Student: The target is the Trichoplax protein "Pathogenicity locus", possibly one domain of it.

Target sequence: MQRKRKKFNNIDEYTNMVIKEELTESDYHDDLTSSFKRAKRNGIKYIKKEDVIKEFTVIPSIGKSLAEDMYNLDINSIEELKMHHPDQMYAKLRAQAAAPMCRCVLYAFRCAVYYASIPIQYHDKQLLKWSSWSDKNVQKLNLNERFKHLF

Starting minibinder: MSLFEKIVSIMNNKKLSKKERLKKALRLGILNKKKYPKDVVKIYSYGFSELIKYMNSEKAKKIKKEGKKNSSEYYTLRSIAKIGEYLMLLELD

Backbone model:
Amino acid sequence: MQRKRKKFNNIDEYTNMVIKEELTESDYHDDLTSSFKRAKRNGIKYIKKEDVIKEFTVIPSIGKSLAEDMYNLDINSIEELKMHHPDQMYAKLRAQAAAPMCRCVLYAFRCAVYYASIPIQYHDKQLLKWSSWSDKNVQKLNLNERFKHLF
Amino acid sequence: MSLFEKIVSIMNNKKLSKKERLKKALRLGILNKKKYPKDVVKIYSYGFSELIKYMNSEKAKKIKKEGKKNSSEYYTLRSIAKIGEYLMLLELD
Repeated sequence: MQRKRKKFNNIDEYTNMVIKEELTESDYHDDLTSSFKRAKRNGIKYIKKEDVIKEFTVIPSIGKSLAEDMYNLDINSIEELKMHHPDQMYAKLRAQAAAPMCRCVLYAFRCAVYYASIPIQYHDKQLLKWSSWSDKNVQKLNLNERFKHLF
Repeated sequence: MSLFEKIVSIMNNKKLSKKERLKKALRLGILNKKKYPKDVVKIYSYGFSELIKYMNSEKAKKIKKEGKKNSSEYYTLRSIAKIGEYLMLLELD
């Protein structure tokens, strides 16, 4: 599920709206992530597991197994996923696993957070392939500089 | 200077008020986002990454433990990330 696009006909209208939002923002320390934290209050989940998994499988490179893994990491939507760090997701999942975990899972998580965090109009089709996020390709394509928030 | 470098420079310019920085950076970004879509993505990605890095620093942890208001560094980095996000989501007719 992609983030909602905003439509404006006038640069000054949009600029003034954004300035008002930024000048009135609270001093809340974690405000970039606060919305998905509210969905988890009291430890109660209001979303069915099967609906979360169905949503995640829309993501290129994310099959049912990895979608279930993201659900078990307590990630409940693509909107929440954009705030997560692929290396931390992989490390947490590895710590829970009974068997060694392929590093390709990390590459799929990089692809998934890229998909979630960058709006569709800015997607590069090549980067929707998990293999593009291998350590070799990250170096070759300079992805760690281009997308610092994923690394 | 790239669009990315210009916007980061504007947001760090302490001779300008916060409102003036936001206005100048947003107008520049809006006018140039179609020419430089990779720079728009980079503004978001840099701001978010630097904000997380700042929030994990000992300085930021101390401010949080003491219950104090966030620093100007926090708001500058957050604003850079937010400008990138706004520019990516903005649709013009």

All structures and binding effects here are predictions rather than measurements, and may be mistaken.

What does the binder mutation S45D do in the first round?

Tutor: It scores far below the starting design, which remains the baseline. Binder S45, in helix 3, lies against target F147 and H149, hydrogen-bonding to the H149 side chain and the K148 and H149 backbone. The variant cannot be placed reliably. A larger, charged side chain probably fits this close polar network poorly.

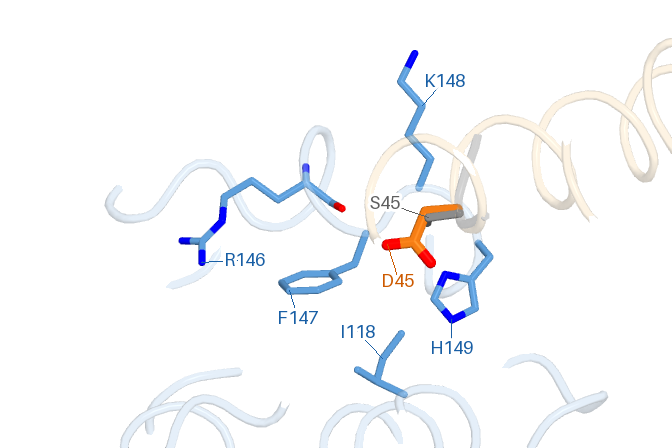
S45D overlaid on the earlier pose, with the old side chain gray, the new one orange, and target residues including F147, K148 and H149 blue. Each close-up shows one of several predicted models, with close polar atoms joined by dashes; the text goes by what most predictions agree on, which may be fewer bonds.

Student: What about L31Y, in helix 2?

Tutor: It is predicted to be neutral and is not kept. Neither side chain touches the target consistently, which may explain the tolerance. Binder E91 loses a backbone hydrogen bond to target F8 at no evident cost.

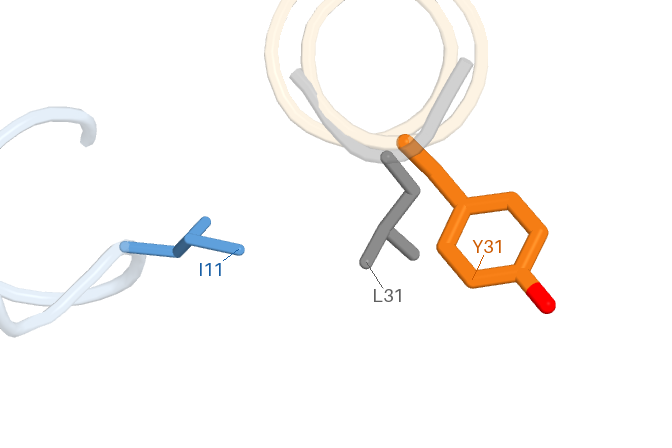
L31Y beside target I11.

Student: How does Y44L/K64S fare?

Tutor: The pair is predicted to be strongly deleterious and is dropped. Binder Y44, in helix 3, rests against target I118 and H149, while binder K64, in helix 4, only grazes target D30. No dependable complex emerges for the variant. Losing the aromatic ring is a plausible cause, but neither mutation is tested alone.

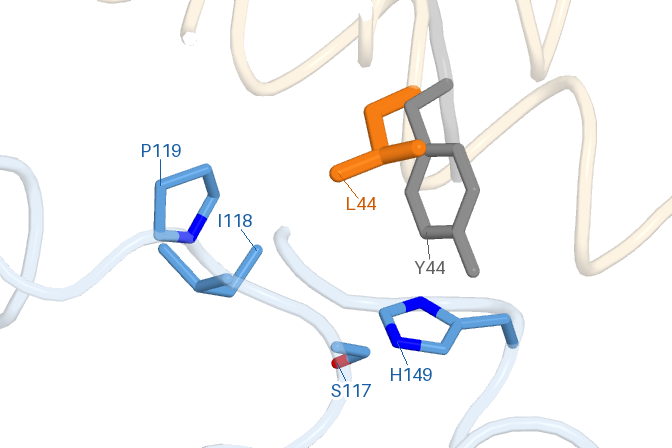
Y44L with target S117, I118, P119 and H149.

Student: And L22V/R27D/L87I?

Tutor: This scores far below the baseline, which stands. In binder helix 2, L22 touches target E22 and R27 forms a salt bridge with target D12. Binder L87, in helix 5, brushes target Y14 and Y122. The variant's placement is uncertain. Aspartate facing D12 could turn attraction into repulsion, though the other mutations may contribute.

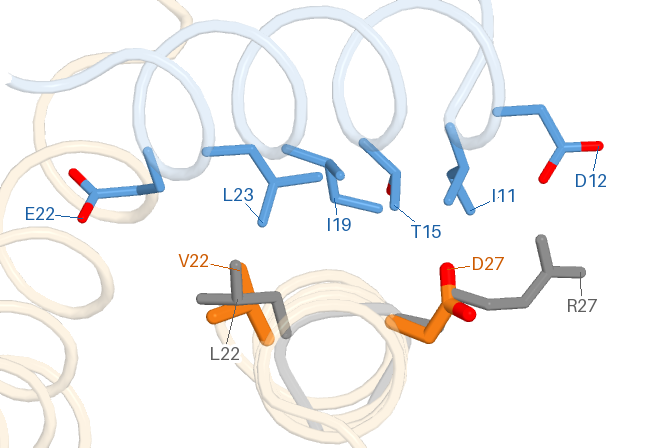
L22V and R27D overlaid on the earlier pose, with target D12, I19 and E22.

Student: What happens with F48Q/L92A?

Tutor: It scores above the baseline and replaces it. Binder F48, in helix 3, contacts target L32, M83 and H149. Glutamine retains the H149 contact and hydrogen-bonds to the backbone of target K82. In the binder's tail, L92 skims target F8, whereas alanine has no consistent partner. Binder Y44 also gains contact with target S117. An amide may suit the accessible backbone near position 48, but the two mutations' effects cannot be separated.

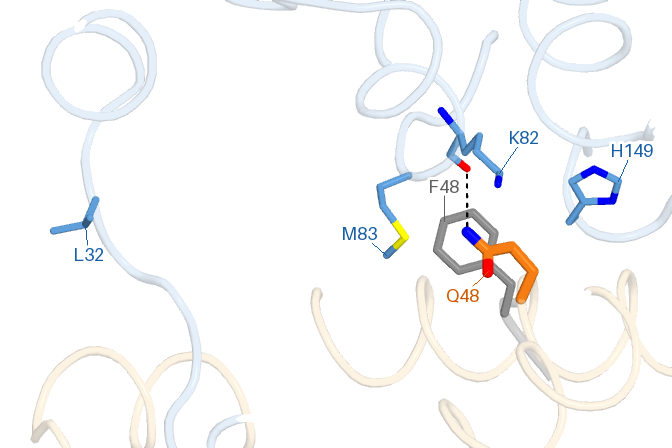
F48Q with target L32, K82, M83 and H149.

Student: What does a round with L22M/Y86R/L89K give?

Tutor: It is predicted to be beneficial, and all three carry forward. Binder M22 settles against target I19 and E22, which leucine scarcely reaches in the baseline. In helix 5, binder R86 trades tyrosine's hydrogen bonds with target E21 and E22 for a salt bridge to E21, still touching target Y14 and V18.

Binder K89 keeps leucine's contact with target P119, loses those with target R3 and K6, and gains a backbone hydrogen bond to target Q121. It also sits near the like charge of target K82. Closer packing and charge pairing may outweigh that repulsion, though no single mutation can take the credit.

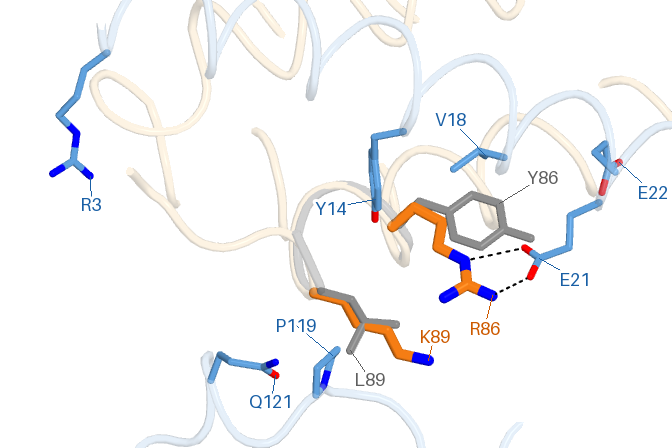
Y86R and L89K with target Y14, E21, E22, P119 and Q121.

Student: What about K18Q, in helix 2?

Tutor: It scores above the baseline and is adopted. Both side chains touch target L23, so the local contacts do not explain the gain. Elsewhere, binder R27 and L31 pick up target I11, while binder K64 loses a salt bridge with target D31.

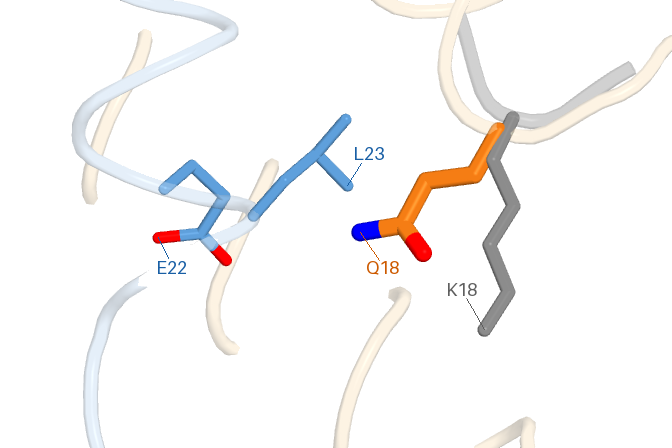
K18Q beside target E22 and L23.

Student: And M88L, in helix 5?

Tutor: The prediction is strongly deleterious, so methionine stays. Binder M88 nestles against target P119 and Y122, and with leucine there is no trustworthy arrangement of the complex. Both residues are hydrophobic, suggesting that methionine's flexible, unbranched shape matters here.

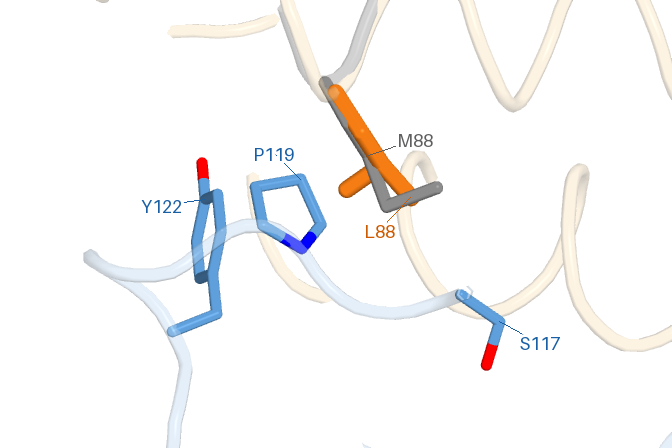
M88L with target S117, P119 and Y122.

Student: How does K33R/Y75E/M88F compare?

Tutor: It scores far below the baseline and is discarded. Binder K33, in helix 2, hardly reaches target Y122, while binder Y75, in helix 5, lies against target D27 and hydrogen-bonds to it. The new contacts cannot be predicted reliably. Glutamate could repel D27, and rigid phenylalanine may fit poorly where M88 meets target P119 and Y122, but the cause is not isolated.

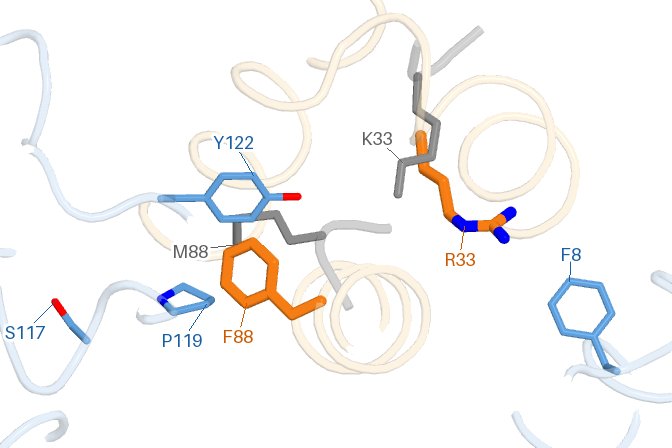
M88F and K33R with target F8, P119 and Y122.

Student: What does L90T do in the binder's tail?

Tutor: It is predicted to be deleterious, so leucine remains. Either residue touches target Y14, but threonine offers the ring less hydrophobic surface. That may matter, as may the contacts that binder I52 and M55 lose with target M83.

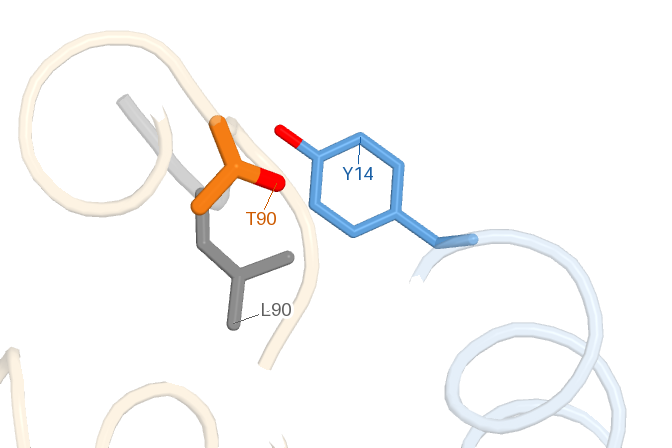
L90T beside target Y14.

Student: And I30V, in helix 2?

Tutor: It scores about level with the baseline and is not carried forward. Binder I30 touches target I11, and valine touches both I11 and Y14. This hydrophobic patch seems to accept either branched side chain.

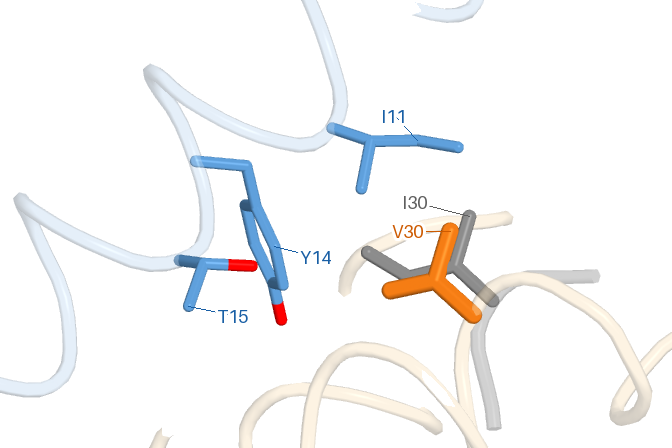
I30V with target I11, Y14 and T15.

Student: What comes of Y75H?

Tutor: It scores far below the baseline, and tyrosine is retained. Histidine preserves the hydrogen bond to target D27 but loses the packing against it. Nearby, binder N70 loses its hydrogen bond to D27, and binder Y74 its bond to the backbone of target Y28. Tyrosine may support this whole network, and new salt bridges elsewhere apparently do not compensate.

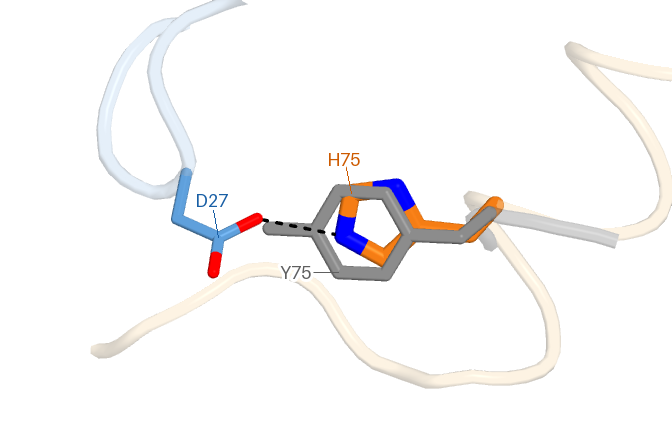
Y75H beside target D27.

Student: How about N56K/N70V?

Tutor: Together they are predicted to be strongly deleterious, and neither is kept. In helix 3, binder K56 forms a hydrogen bond to target Q88, which asparagine only brushes. In a binder loop, V70 gives up asparagine's hydrogen bond to target D27 and merely grazes target S26. Binder Y74 and Y75 also lose hydrogen bonds to that target loop. Disrupting this network is a likely explanation, although N56K could contribute.

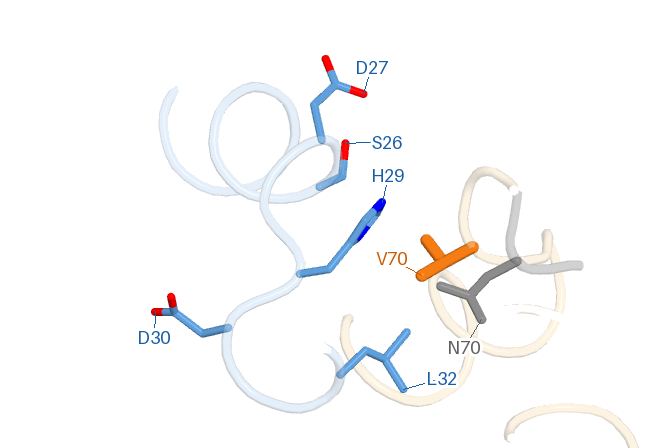
N70V with target S26, D27 and H29.

Student: What about D93L, at the binder's C-terminus?

Tutor: This mutation is predicted to be beneficial and joins the baseline. Aspartate makes only glancing contact with target K7, whereas leucine lies against target N10, I11 and Y14. Binder E91 also gains a hydrogen bond to target Q121. A nonpolar residue probably helps the tail settle onto this largely hydrophobic patch.

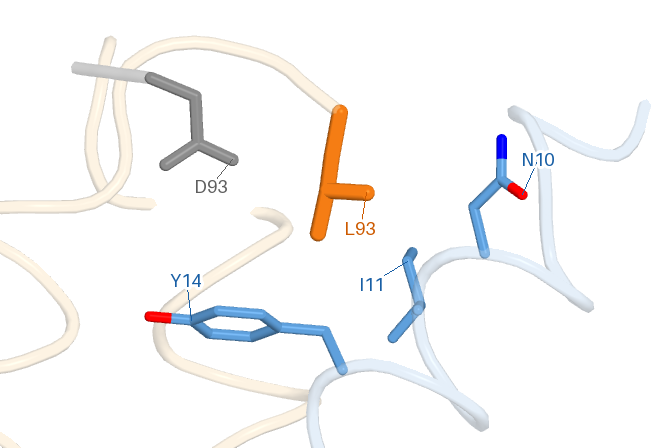
D93L, with the old binder overlaid on the new pose, beside target N10, I11 and Y14.

Student: And S45R/S49A, in helix 3?

Tutor: The pair scores far below the baseline and is set aside. Both binder serines touch target H149, and S45 hydrogen-bonds to it and to the backbone of target K148. The variant has no reliably predicted position. Since aspartate at 45 also fares badly, crowding or lost hydrogen bonds seem likelier causes than the sign of the charge, though S49A may play a part.

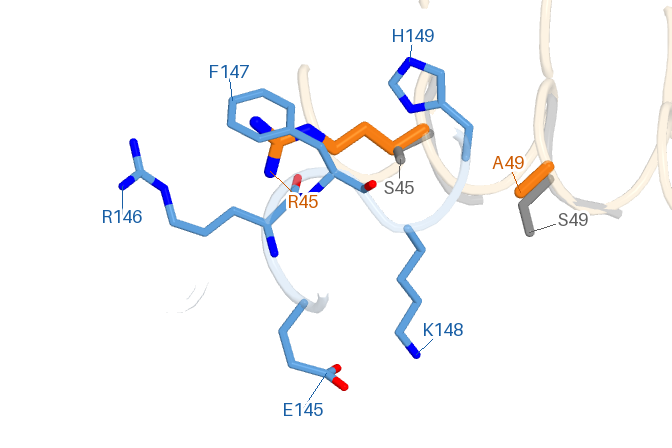
S45R and S49A overlaid on the earlier pose, with target F147, K148 and H149.

Student: Which design is best overall?

Tutor: The one carrying K18Q/L22M/F48Q/Y86R/L89K/L92A/D93L. It scores far above the start, and its interface is predicted with confidence.

Final sequence: MSLFEKIVSIMNNKKLSQKERMKKALRLGILNKKKYPKDVVKIYSYGQSELIKYMNSEKAKKIKKEGKKNSSEYYTLRSIAKIGERLMKLEAL

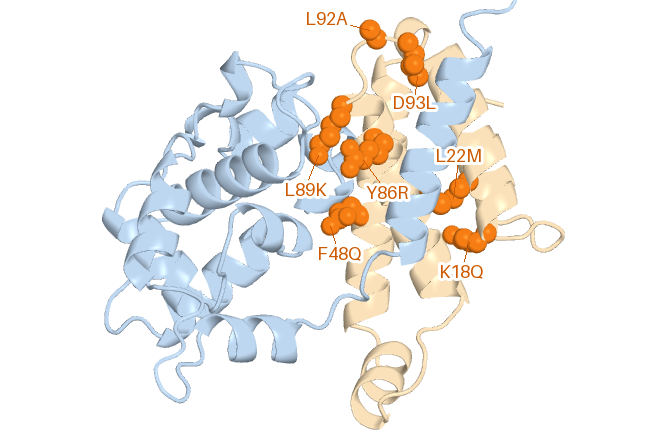
The final complex, with the target pale blue, the binder pale orange, and side chains that differ from the start as orange spheres.

Student: What does this target want from a binder?

Tutor: The predictions favor preserving two polar networks. One uses a small hydrogen-bonding residue, binder S45, against target K148 and H149. The other uses binder N70, Y74 and Y75 around target D27 and Y28.

They also favor well-fitted hydrophobic side chains: methionine at binder 88 against target P119 and Y122, and leucines at 90 and 93, with isoleucine or valine at 30, over target I11 and Y14. Evidence from combined mutations is less certain, but supports binder R27 and R86 opposite target D12 and E21, binder M22 against target I19, and binder Y44 and Q48 beside target H149.

The predictions argue against bulky or charged residues at binder 45, leucine at 88, threonine at 90, and probably acidic residues facing target D12 or D27. Even a swap that keeps a hydrogen bond, such as Y75H, can score far below the baseline, so a side chain's packing and neighbors deserve as much attention as that bond.